A methionine, its flexible sulfur-containing side chain carried on a helix, marked the binding site on the SCP2 sterol-binding domain-containing protein from Haloarculaceae. A 65-residue minibinder met this site with two helices and the loop between them. All structures and outcomes here were computed, and none was tested by experiment.

Target sequence: MAIDIVNEREAWINEWMNKVNTESDYHETGQGWGEGFNGDFVFEVEVDDEYQEAKQYTDDDIENGIAFFAEVSDGEVHDATPIDVDDIAEYDYGFNYHGTYSNWKELIKQNIGPIDGLMSGQFEIEGDMQKILQWSDGASSLANASGMVETSFPEEEA

Starting binder: MVRYEEMNPSERIQYDNWRERRAAFEEGVAEGNFTEGQERKARRLLDDLGEDLFRRVRERLEREQ

In silico complex, binder last:
């Protein structure tokens, strides 16, 4: 059953967490993540033209995009929840990985990798880039898990 | 052999980002932040990303000739 990342945010991020923890190799590739530093993530989906077509209802919480907060350490996602983009600064994250909705679709469809996206400028990251490079396999595992979620893109289905 | 001035604007953005990421990597290696395994994997990744960029630039230049 496909899940709409924009309009069913809680279901989507919970399924992503389940895929990371039960289907991915993140248990191996993420070992040691967050030891001595804040390994928690914000994932931020920024507005573009396709985003405006993807959202189905007016909702103050998603007018300016969508975001998720995930507690990540030592090969496991411990909790993941949608958050209001206007509240991001209230969360204690070590990393904010952000890009437009169209670019997130490319990542979810597995057309780009998470580090490729930083190179191209399709994505940007707030946080310690050295840690991302040290755990580059871990970053790939987290992104690959998004491709394991059966995701619907309603703007692509008339 | 590909020079910066032969790159188009998008390729230059990618090159600049690649150089910045590589600089951060070399700094972390010099500071002792990487294990031997982490260093090998990160270096291979950065090398592969750079070669892929240069290959795409070369292919574009050949098509435009």

Residues numbered above 100 belong to the target, and the rest to the binder. Each design was made from the reference, the best design up to that point, and compared with it.

The first edit, K41Q, replaced a lysine in the binder's second helix that formed a salt bridge with the target's Asp137. The design ranked lower. Gln41 still hydrogen-bonded to the aspartate, but a neutral amide was probably a poor substitute for a positive charge.

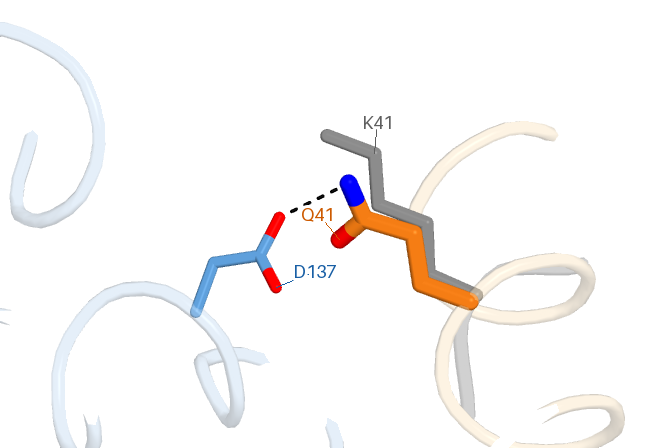
K41Q beside Asp137, with the old side chain gray, the new one orange and target residues blue. Dashes in these pictures mark polar contacts in a single prediction; the text follows the consensus of the predictions, so the two can differ.

F34V and Q38W were made together. Phe34, in the loop, lay against Leu133 and Gln134, while Gln38, in the second helix, hydrogen-bonded to Gln134 and its backbone. The calculation strongly disfavored the pair and could not place the binder reliably. Lost aromatic surface, lost hydrogen bonds or both may have been responsible.

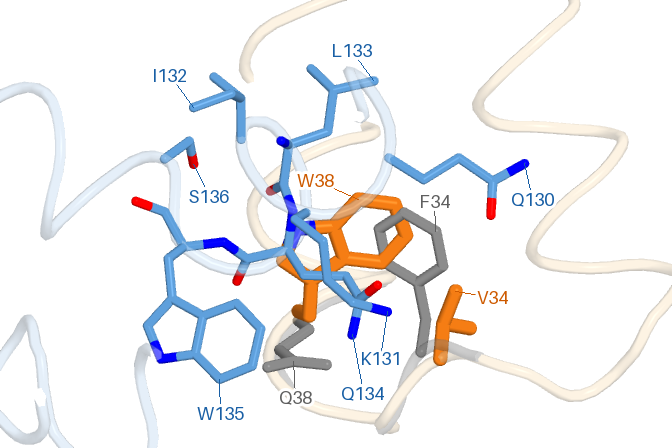
Q38W and F34V near Leu133 and Gln134, with the variant laid onto the earlier pose.

F34M changed the same loop residue, and L45Q replaced a second-helix leucine resting on Ile115. The design ranked far lower, again without a dependable binding mode. Removing a ring and putting an amide beside a hydrocarbon side chain could each have weakened nonpolar packing.

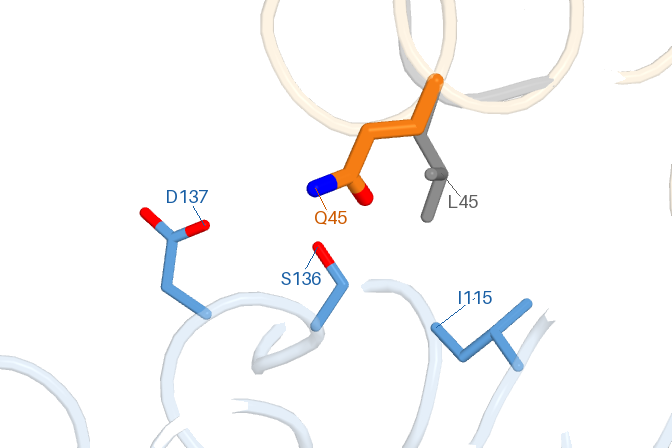
L45Q near Ile115, with the variant laid onto the earlier pose.

N17Q lengthened a first-helix asparagine that touched Met119 and hydrogen-bonded to its backbone. This edit was expected to reduce affinity. Gln17 bonded to the backbone of Gly121 instead, and Trp18 lost contact with Met119 as Arg21 gained it. The extra methylene apparently carried the amide past its original partner.

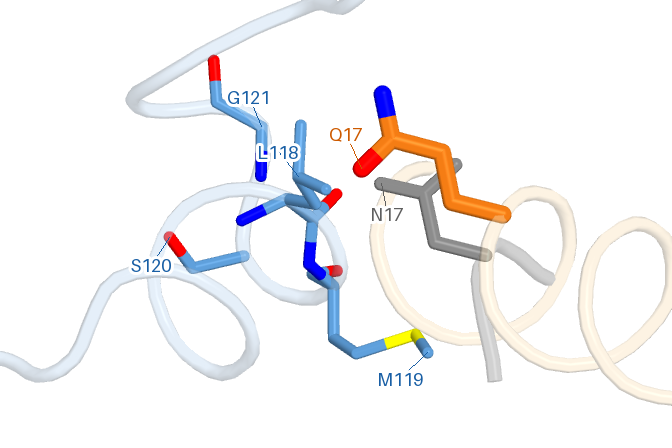
N17Q beside Met119 and Gly121.

W18V shrank a first-helix contact with Met119, while N33T altered a loop residue that hydrogen-bonded to Gln130 and, through the backbone, to Gln134. The calculation disfavored the design. Both new residues kept those interactions, but Gln38 lost its bond to the Gln134 backbone, a possible cost that could not be assigned to either edit.

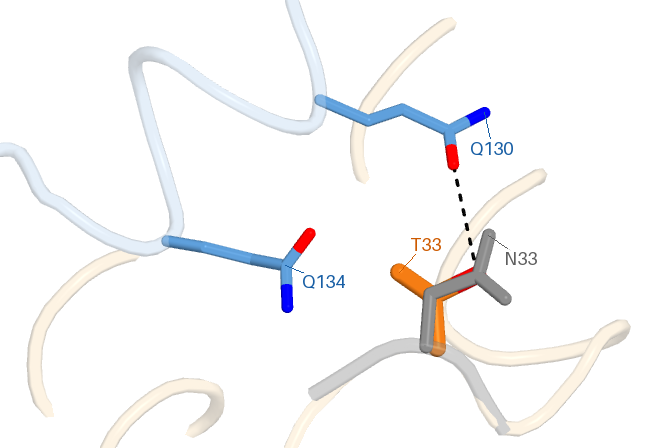
N33T beside Gln130 and Gln134.

I13F enlarged a first-helix residue that only grazed Met119 and Ser120. The ranking was essentially unchanged. Phe13 lay against Ser120 and Gly121, which presumably offered a ring little nonpolar surface to bury.

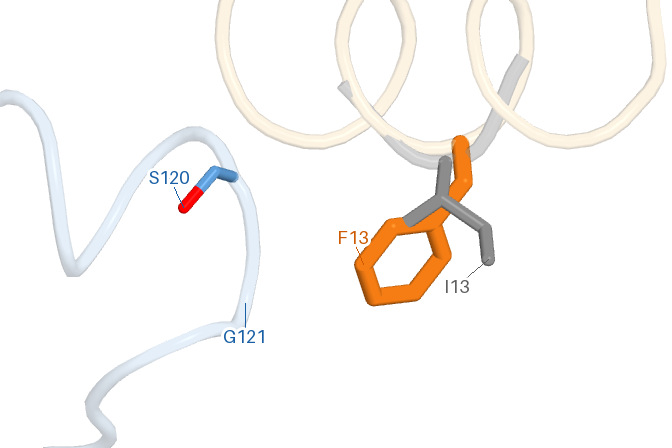
I13F beside Ser120 and Gly121.

F25L replaced a first-helix ring in faint contact with Leu133. The edit was expected to enhance affinity, and this design became the reference. Leu25 made equally little contact, and a backbone hydrogen bond from Ala24 to Gln130 disappeared, so the contacts did not explain the gain.

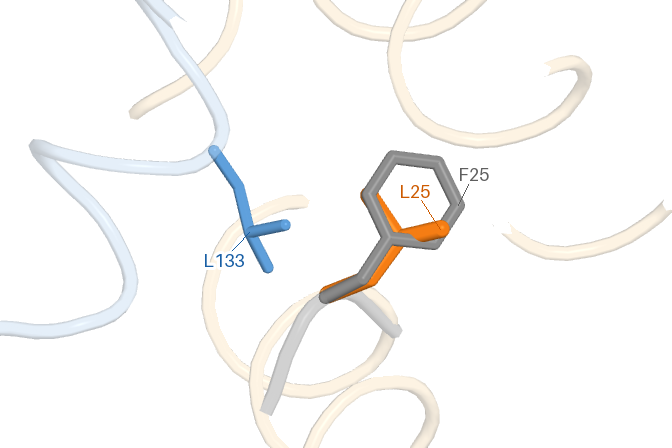
F25L near Leu133.

L45I exchanged the leucine on Ile115 for its isomer. The edit was expected to hurt. Ile45 still met Ile115, but Gln38 lost a hydrogen bond to Gln134, even as Leu49 reached Asp116. Branching nearer the backbone may have shifted the helix, suggesting that shape mattered here as well as hydrophobicity.

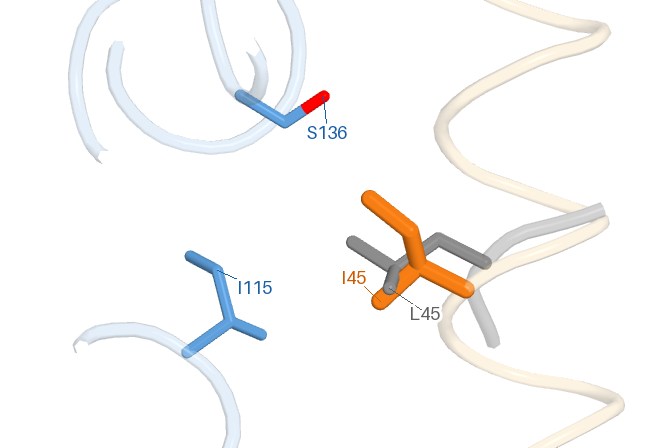
L45I beside Ile115 and Ser136.

Next, E31L replaced a glutamate that brushed Gln130, and L45F put a ring in place of the leucine on Ile115. The pair was strongly disfavored by the calculation. Leu31 had no lasting contact with the target, while Phe45 stayed on Ile115. A poorly fitting ring would agree with the isoleucine result, although E31L may have contributed.

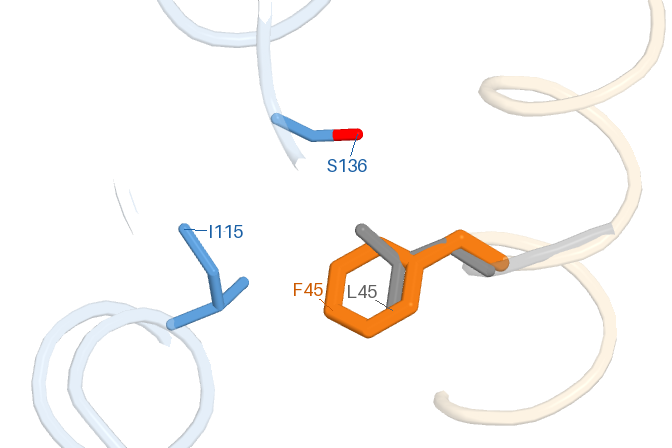
L45F beside Ile115 and Ser136.

I13V trimmed the isoleucine at the fringe of Met119, Ser120 and Gly121. The design ranked about level with the reference. Val13 still skimmed Met119 and Ser120, and the indifference to both larger and smaller side chains suggested a peripheral position.

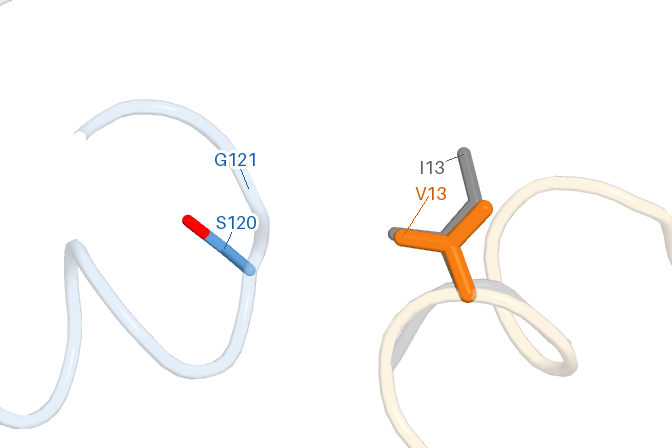
I13V near Ser120 and Gly121.

G28A added a methyl group where the first helix passed close to Gln130, and L49F enlarged a second-helix contact with Met119. Together they were expected to reduce affinity. Ala28 pressed against Gln130 and Phe49 spanned Asp116 and Met119, but Asn33 lost its hydrogen bond to Gln130. Crowding at position 28 was one possible cause.

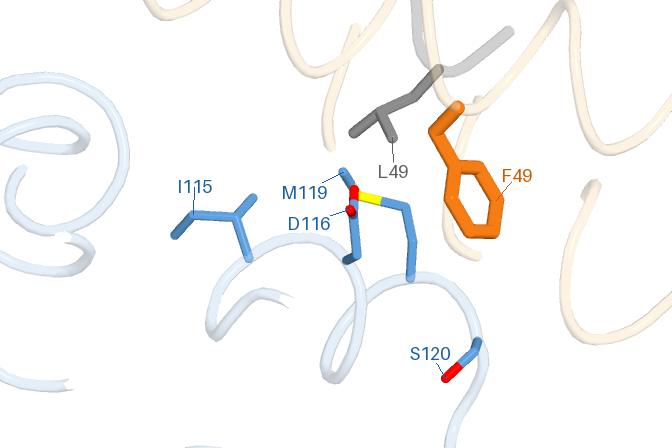
L49F beside Asp116 and Met119.

G28L placed a larger group at the glycine near Gln130, while L45Q again replaced the leucine on Ile115. The design ranked far lower, and its position on the target was uncertain. Both designs containing Gln45 had now behaved this way, consistent with a need for nonpolar contact there, though neither tested the edit alone.

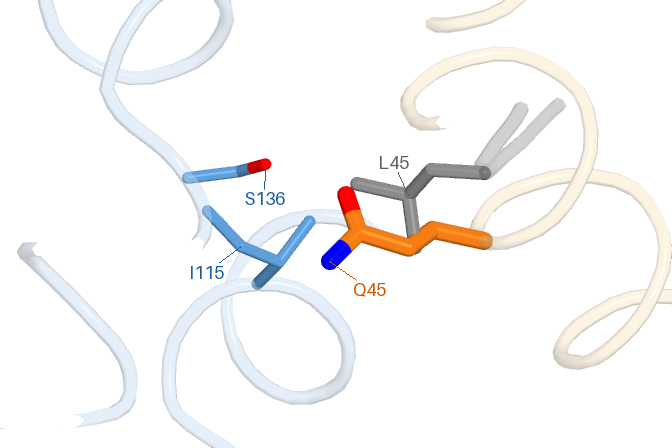
L45Q near Ile115 and Ser136.

Q14E gave a negative charge to a first-helix residue lying against Ser120. The calculation was indifferent, and the reference was kept. Glu14 made the same contact, as seemed reasonable for a side chain of similar shape beside an uncharged partner.

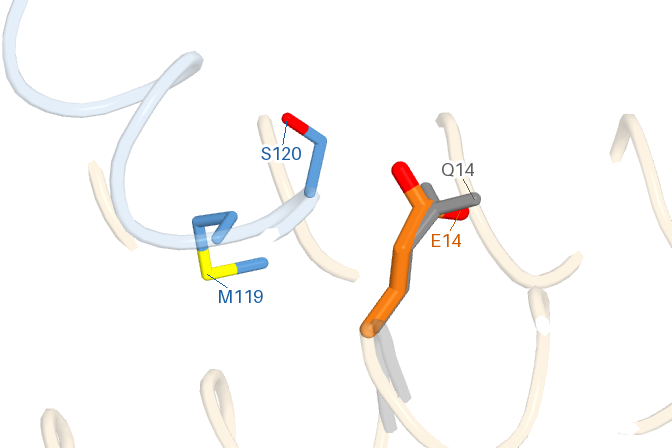
Q14E beside Met119 and Ser120.

R21W replaced a first-helix arginine resting on Met129, and F34W enlarged the loop ring on Leu133 and Gln134. The calculation favored the pair, and both were carried forward. Trp21 reached Ile115, Leu118, Met119 and Met129, while Trp34 kept the old contacts and added a hydrogen bond to Gln134, though Asn33 lost its bond to Gln130. An indole plausibly suited the hydrophobic patch better than a charged arginine, but the two edits shared the credit.

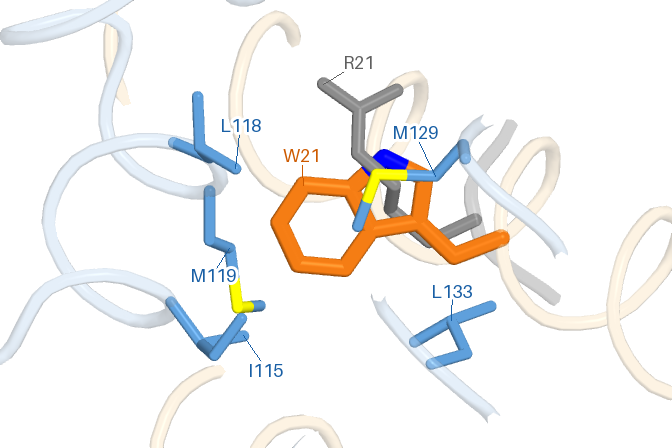
R21W among Ile115, Leu118, Met119, Met129 and Leu133.

Q38N shortened the glutamine bonded to Gln134, and K41L removed the charge paired with Asp137. These edits were expected to hurt greatly. Asn38 still bonded to Gln134, but Leu41 made no sustained target contact, and the loop lost both Asn33's backbone bond to Gln134 and Trp34's contact with Leu133. As with K41Q, the missing salt bridge was a likely contributor.

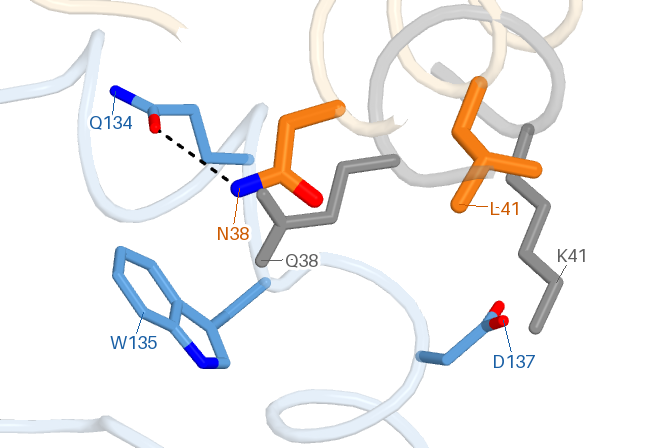
Q38N and K41L near Gln134 and Asp137.

Q14E and L49F were then combined, at a glutamine now touching Met119 and Ser120 and a leucine on Met119. The design ranked higher and became the reference. Glu14 kept only Ser120, Phe49 covered Asp116 and Met119, and Trp21 left Ile115 for Ile125 and Ile132. The earlier neutrality of Q14E pointed toward the larger ring as the cause. However, L49F had ranked lower alongside G28A, so its value may have depended on its neighbors, including the new tryptophans.

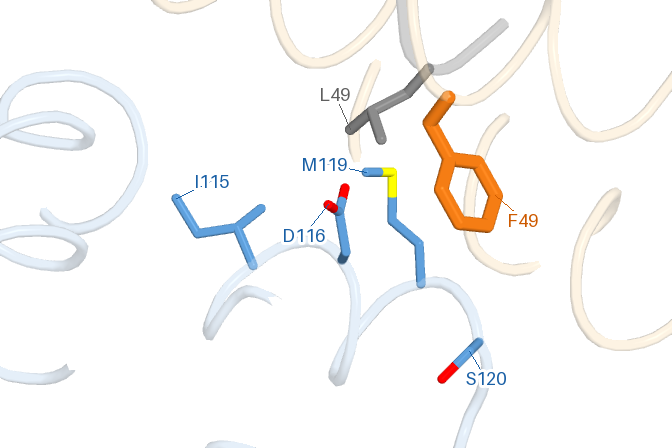
L49F beside Ile115, Asp116 and Met119.

E27L replaced a first-helix glutamate lying against Gln130, and W34H reduced the loop ring on Leu133 and Gln134. The calculation disfavored the design. Leu27 had no stable target contact, and Gln38 lost a hydrogen bond to Gln134. His34 bonded to the backbone of Met119, in another part of the site, suggesting that the binder had shifted, perhaps for want of a large hydrophobic ring.

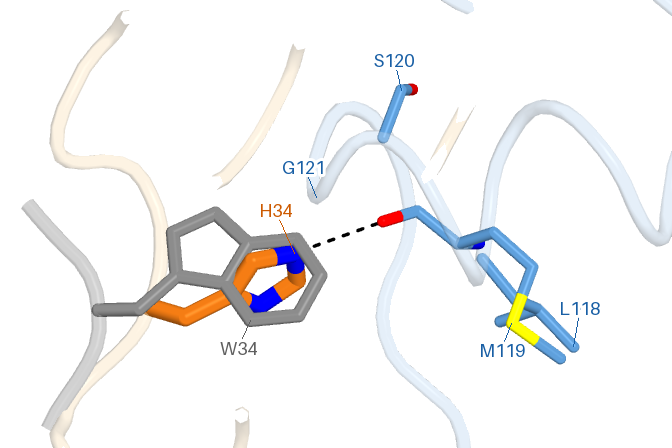
W34H near Met119, with the old binder laid onto the new pose.

The best design carried Q14E, R21W, F25L, F34W and L49F. It ranked far higher than the starting binder, and its interface was predicted with confidence.

Final binder: MVRYEEMNPSERIEYDNWREWRAALEEGVAEGNWTEGQERKARRLLDDFGEDLFRRVRERLEREQ

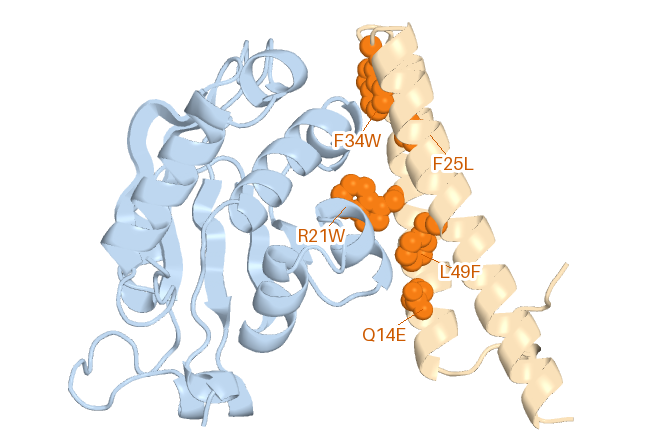
The final complex, with the target pale blue, the binder pale orange and side chains that differ from the start as orange spheres.

On this target, the predictions favored broad nonpolar coverage of Met119 and the neighboring hydrophobic patch. Trp21 spanned Leu118, Met119, Ile125, Met129, Ile132 and Leu133, while Trp18, Leu46 and Phe49 surrounded the methionine. They also favored a large aromatic residue at position 34 against Leu133 and Gln134, although the evidence for positions 21, 34 and 49 came from paired edits. Leucine was preferred to every alternative tried at position 45 beside Ile115, and to phenylalanine at position 25.

The favored polar contacts depended on reach and charge: Asn17 to the Met119 backbone, Gln38 to Gln134 and Lys41 to Asp137. Positions 13 and 14 tolerated the changes tried. The calculations argued against removing the charge at 41, lengthening the amide at 17 or replacing the leucine at 45, and less directly against adding bulk at 28 or giving up the large ring at 34.